A tryptophan in the loop between two long helices marks one end of the site on this target, a WXG100 family type VII secretion protein from Brachybacterium endophyticum. From there, a largely hydrophobic face runs along the helices, and a 94-residue minibinder is modelled against it.

Target sequence: MDVEQVQQIAKQLSDAAEDITTIEKDLTSGLRDVDWEGPDADDFRGTWESDVVPALQQIMKAVEALGSSAAKNASEQAAVSSH

Starting binder: SEELRKELDELQDYTDELKKEVDELAKDSSVSPKIADGLKKLLDAGEYLLDIAKEAMDIDEDTAEELIKILEEMFDIIYKMLKIAKKIKKSSNQ

Folding the sequences together gives this model.
Amino acid sequence: MDVEQVQQIAKQLSDAAEDITTIEKDLTSGLRDVDWEGPDADDFRGTWESDVVPALQQIMKAVEALGSSAAKNASEQAAVSSH
Amino acid sequence: SEELRKELDELQDYTDELKKEVDELAKDSSVSPKIADGLKKLLDAGEYLLDIAKEAMDIDEDTAEELIKILEEMFDIIYKMLKIAKKIKKSSNQ
């Protein structure tokens, strides 16, 4: 196991989670600005806010947790090996 | 492993198909550019995660496997929103 390569992956995962967070917030805001009305528009906005946003938030948290766990495991393995 | 590499290839194919669908949605003037651009940006972020999973296959396979699970959920969410957006497109063309 190359600890520095795993830590770079963890950083890339953290960066990706931040990007997804920004995209979700921009699209959530953009949907409020979109000039369309009616039951199909309400369905899209409703599904976005009730289903998609919570799912994306869980995905972002899972990506961050995965990066942190991988980096921690790599650091613990390096510490054991240096003893 | 060979199974995880097959799953990564399938996810890449799924990503490519979803990109085609977003591009078709973006061509329709009845759909807001913000929706199409947002979905495209979300697909691009998912593809970045897919690239990380491919790199992780040779470094930390457990991380790659977990990313595959996350990506499946992410792309299914994007597919759901594409279906709803296409429904809005049809209503606007009346």

All structures and effects described here are predicted by models, and none has been checked by experiment. Each mutant is made from, and compared with, the best design so far, called the incumbent. Edits always refer to the binder.

The first mutant, E73A, shortens a helix 3 glutamate that only grazes target I59. It is predicted to leave binding essentially unchanged. Alanine grazes the same residue, suggesting that the carboxylate contributes little. The starting design remains the incumbent.

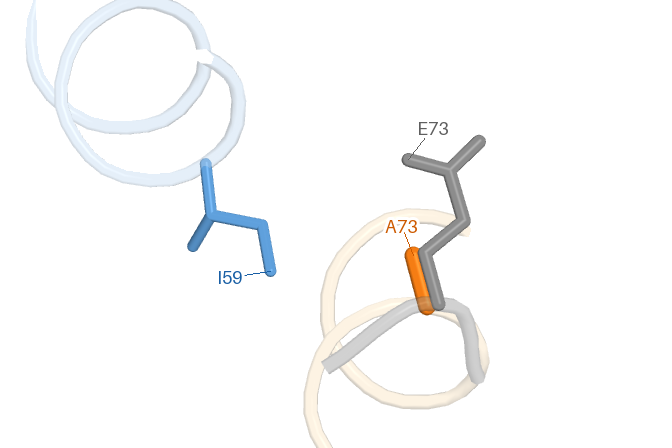
E73A beside target I59, with the old side chain gray, the new one orange and target residues blue. Dashes in these pictures mark polar contacts in a single prediction; the text counts only contacts that most of the models share.

K41R/I77L changes a helix 2 lysine lying on target I23 and a helix 3 isoleucine lying on target V52 and A55. The pair is predicted to boost binding and becomes the incumbent. Both retain their contacts, while R41 adds a salt bridge to target D26 and L77 reaches target L56. Either the charge pairing or the deeper packing could be responsible.

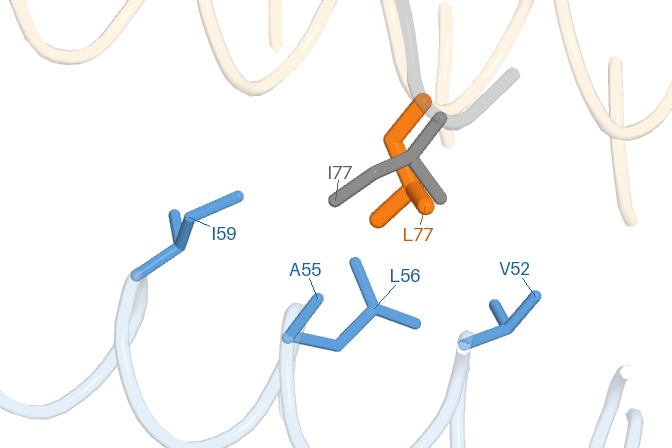
I77L with target V52, A55, L56 and I59.

S32Y/I59Y/T63E/I88V alters residues touching, respectively, target V34; Q5, V6 and I9; L66; and W36, D40, A41 and F44. Predicted binding holds level, and the incumbent stays. Y32 adds target W36, Y59 exchanges Q5 for M1, E63 keeps L66, and V88 loses A41 and F44. Gains and losses may cancel.

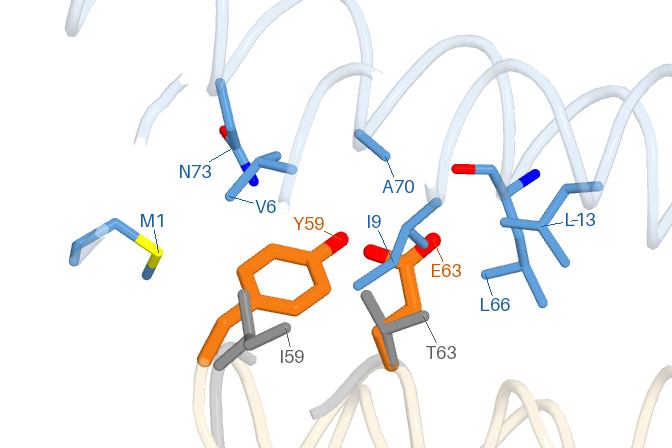
I59Y and T63E near target M1, V6, I9 and L66, with the old binder laid onto the new pose.

L42N/I70A/M74Y/L77I replaces four central residues that together cover target I20, I23, V52, A55, L56, I59, A62 and V63. This mutant is predicted to diminish binding and is discarded. N42 makes only glancing contacts, A70 leaves target A62 and V63, Y74 leaves I20, and I77 leaves A55 and L56. A polar amide and reshaped side chains probably fit this hydrophobic surface less well.

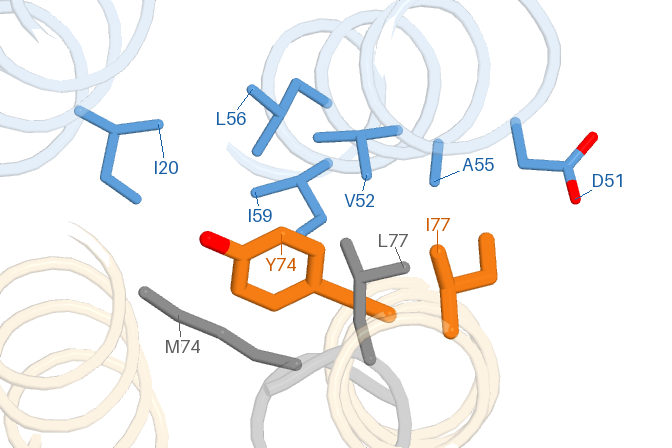
L77I and M74Y among target I20, V52, A55, L56 and I59.

In K34Y/R41E/L42P/D60Q, the outgoing K34 and D60 hardly reach the target, whereas R41 pairs with target D26 and L42 rests on I23 and L56. The model predicts sharply diminished binding, so none is kept. Although Y34 hydrogen-bonds to the backbone of target L27 and L31, the salt bridge and the L56 contact disappear. Proline may distort helix 2, and E41 brings negative charge toward an aspartate.

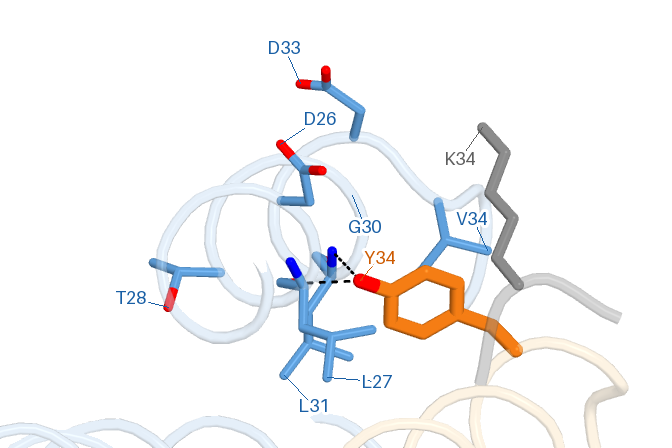
K34Y near target L27, G30 and L31.

A56F/E73M/L77V/A85V changes light contacts with target I9 and I59, the leucine spanning target V52, A55 and L56, and an alanine against target F44. It is predicted to diminish binding greatly and is dropped. F56 and M73 pack more closely, but V77 retains only target L56, V85 loosens from F44, and binder I59 loses target Q5 and I9. The shorter valine at 77 is one suspect, the bulk at 56 another.

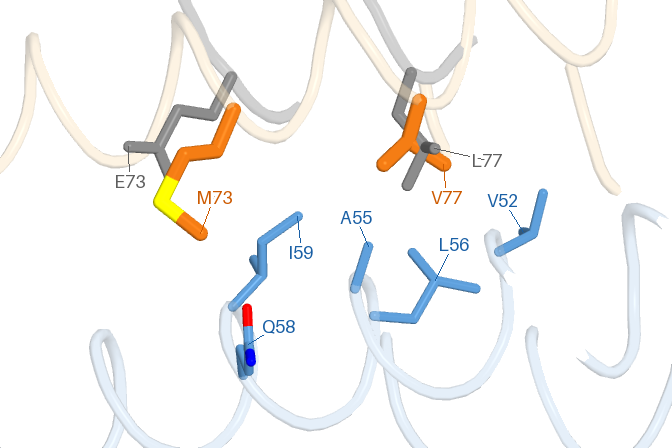
L77V and E73M with target V52, A55, L56 and I59.

At the end of helix 3, I88V/S92W edits an isoleucine touching target W36, D40, A41 and F44, and a serine with no stable partner. No appreciable change in binding is predicted, leaving the incumbent in place. W92 stacks against target W36, perhaps offsetting V88's loss of A41 and F44.

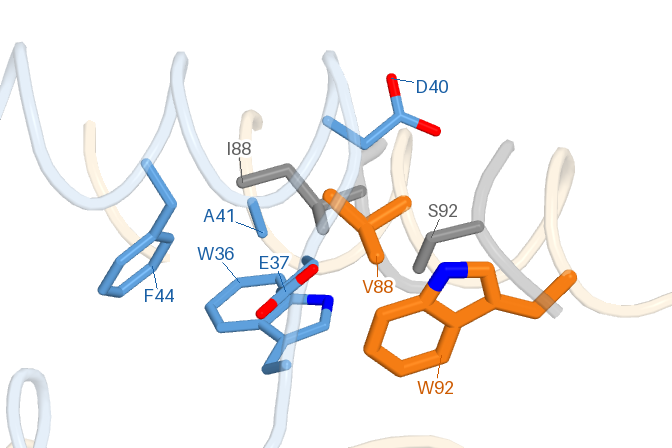
I88V and S92W around target W36, D40, A41 and F44.

G38I/R41L/A45L/I84W replaces two small residues skimming target I23, the arginine paired with target D26, and an isoleucine on target F44 and T47. Binding is predicted to stay much the same, and the edits are not kept. I38 reaches target L27, L31 and W48, L45 covers I20 and I23, and W84 keeps the old partners. However, the salt bridge goes and binder S32, I35 and L42 each lose a contact, so the bulk may displace as much packing as it adds.

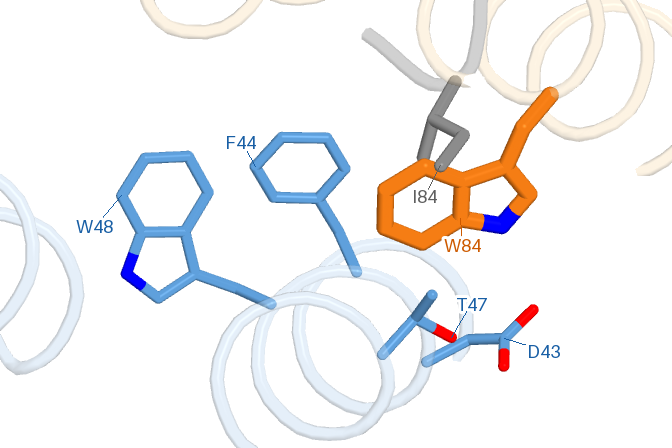
I84W beside target F44, T47 and W48.

K34R/D60E lengthens two charged residues, one brushing target L27, G30 and D33, the other M1, V6 and A70. The predicted effect is neutral, and the incumbent stands. R34 forms a salt bridge with target D33 and E60 meets V6. Exposed ion pairs compete with water, which may explain the lack of benefit.

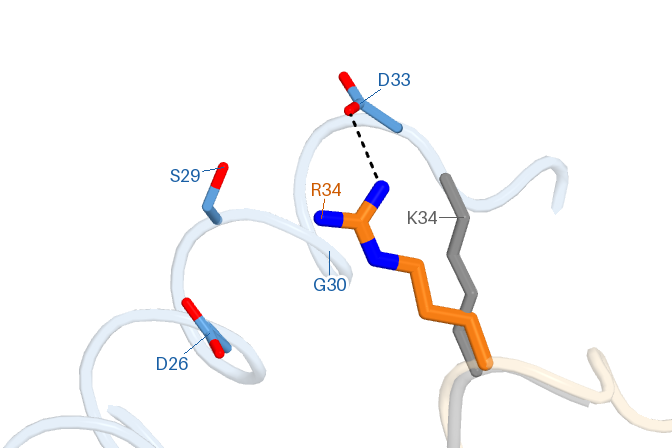
K34R near target G30 and D33.

S32P changes a loop serine resting on target V34. This single edit is predicted to boost binding and is carried forward. Proline keeps V34 and adds target W36. Tyrosine reached both too, without a net gain in its mutant, so proline's stiffening of the loop may matter alongside the contact.

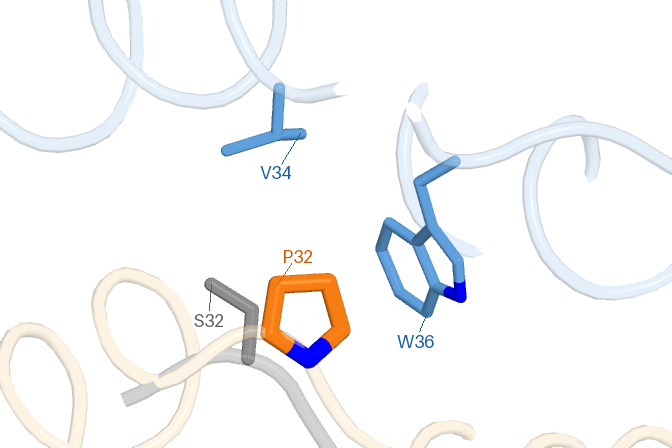
S32P with target V34 and W36.

I59E puts a charge at the end of helix 2, where isoleucine covers target Q5, V6 and I9. Predicted binding barely moves, and the edit is set aside. The glutamate gives up V6 and I9 and hydrogen-bonds to the backbone of target D2, though close to its like charge. This edge of the site appears permissive.

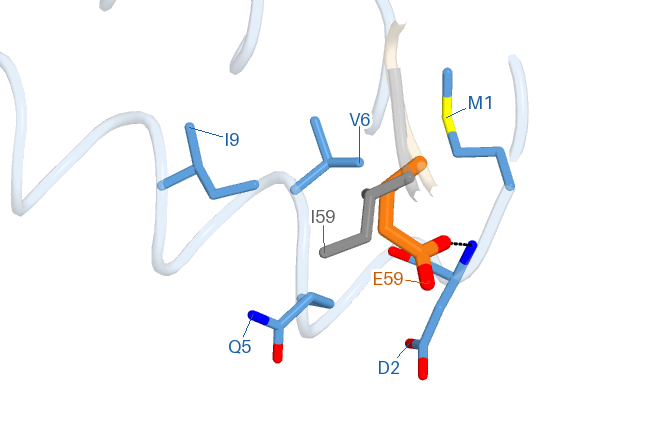
I59E near target D2, Q5, V6 and I9.

K34Q/E72D/M81I/I84M edits a lysine on target G30, a glutamate without steady contacts, and two helix 3 neighbours that share target F44 and T47, with M81 also on W48 and V52. A boost in binding is predicted, making this the incumbent. Q34 moves to target V34, D72 stays unengaged, I81 keeps W48 and V52, and M84 spans F44, T47 and V52. The neighbours may divide this aromatic patch more snugly, but no edit is isolated and some contacts elsewhere lapse.

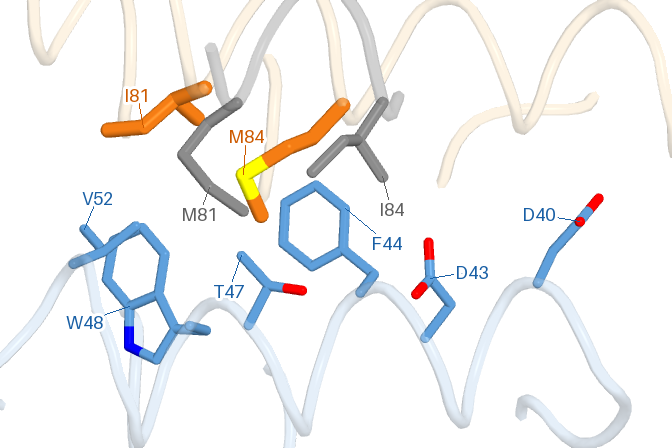
I84M and M81I against target F44, T47, W48 and V52.

R41Q/I52V/E66I/K87R changes residues touching, in order, target I23 and D26; Q12 and L13; L66; and, faintly, D40. Binding is predicted to be comparable, so the incumbent remains. Q41 loses the D26 salt bridge, V52 loses target L13, I66 keeps L66, and R87 pairs with target D43. The D26 bridge thus seems replaceable.

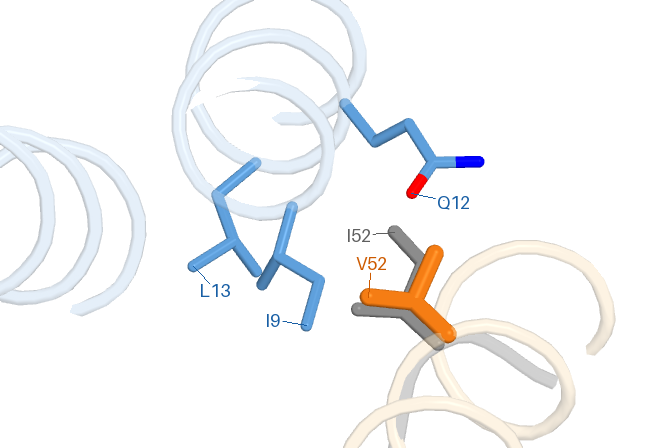
I52V near target I9, Q12 and L13.

Y48N/L67T substitutes small polar residues for a tyrosine on target Q12 and A16 and a leucine on target L13 and L66. The mutant is predicted neither to boost nor to diminish binding, and is not retained. Both positions nearly lose contact, while binder I52, E55 and A56 settle onto target I9, possibly compensating.

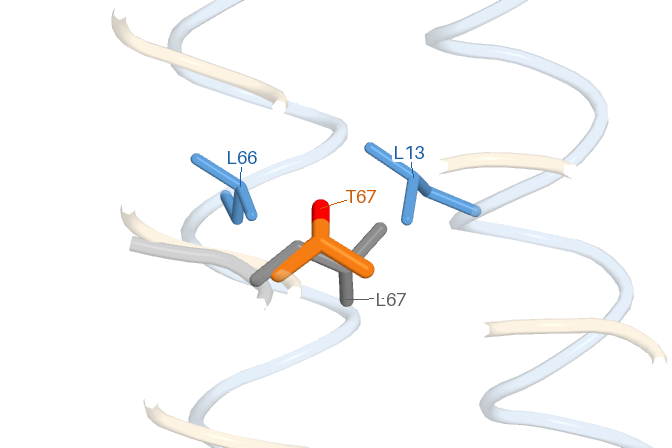
L67T beside target L13 and L66.

I59E/I88V revisits the isoleucines at opposite ends of the interface, one on target Q5, V6 and I9, the other now on W36 and F44. Predicted binding is unaltered, as is the incumbent. E59 again meets the backbone of target D2, and V88 keeps both aromatic partners and adds D40. Neither position appears to require isoleucine.

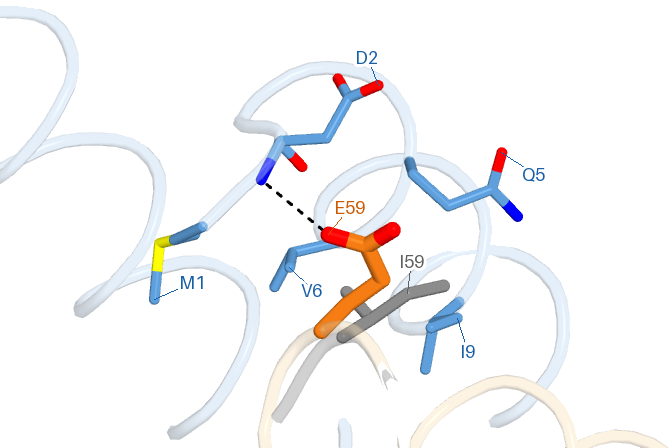
I59E with target D2, Q5, V6 and I9.

P32S/Q34E/Y48V/I81M restores two starting residues and changes two others, which in the incumbent touch target W36; V34; Q12 and A16; and W48 and V52. It is predicted to diminish binding and is rejected. S32 loses target W36, E34 leaves V34, and V48 scarcely reaches A16. M81 regains target F44, but binder M84 loses V52. Removing the proline is a likely contributor, given its benefit alone.

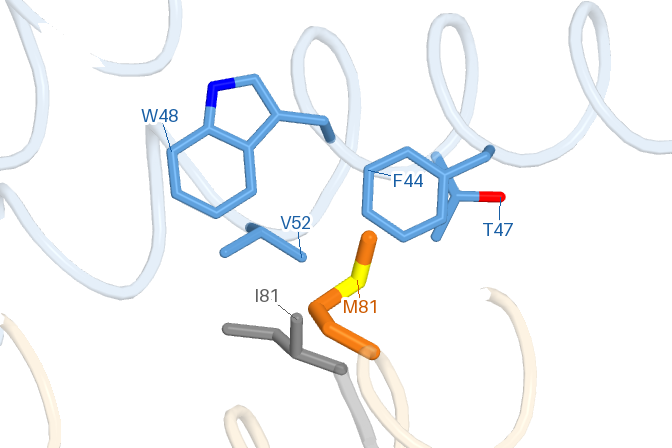
I81M among target F44, T47, W48 and V52.

G38P/D60L/I70F/K80E replaces a glycine skimming target I23 and L27, an aspartate skimming M1, V6 and A70, an isoleucine on A62 and V63, and a lysine paired with D51. Binding is predicted to diminish steeply, and the incumbent is kept. P38 and L60 gain packing, but F70 trades target V63 for L66, E80 loses the salt bridge, and binder P32 and I35 both leave target W36. A helix-distorting proline, an oversized ring and charge repulsion could each contribute.

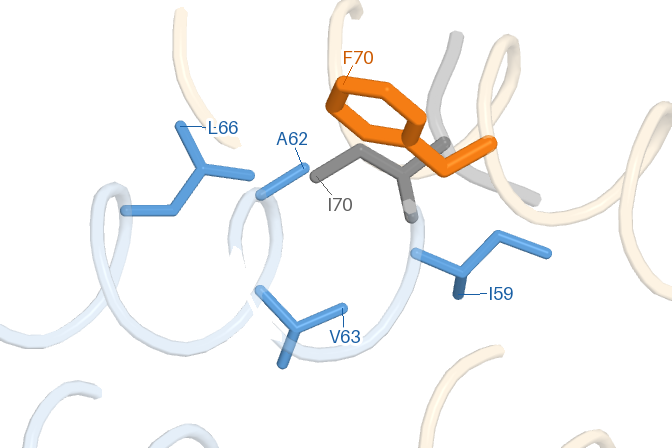
I70F near target I59, A62, V63 and L66.

The best design carries S32P/K34Q/K41R/E72D/I77L/M81I/I84M. Its interface is modelled with confidence, and its predicted binding is far better than that of the start.

Final binder: SEELRKELDELQDYTDELKKEVDELAKDSSVPPQIADGLKRLLDAGEYLLDIAKEAMDIDEDTAEELIKILDEMFDLIYKILKMAKKIKKSSNQ

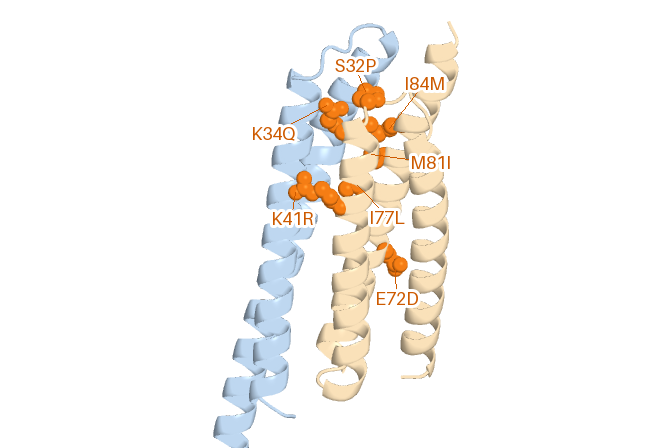
The final complex, with the target pale blue, the binder pale orange and side chains that differ from the start as orange spheres.

The predictions favor a continuous strip of well-fitted, mostly aliphatic side chains. At the centre, binder L42, I70, M74 and L77 cover target I20, I23, V52, A55, L56, I59, A62 and V63; every mutant changing these residues fares worse, though always with several edits at once. At the aromatic end, proline at binder position 32 has the clearest support, joining I35 and I88 on target W36, while I81 and M84 cover target W48 and F44. Positive residues at binder 41 and 80 suit target D26 and D51, although the former is replaceable. Binder positions 48, 59, 67, 73 and 88 tolerate smaller or more polar residues, and extra bulk or exposed salt bridges bring no reliable gain. The predictions argue against proline within helix 2, acidic residues facing target D26 or D51, and reshaping the central hydrophobic contacts.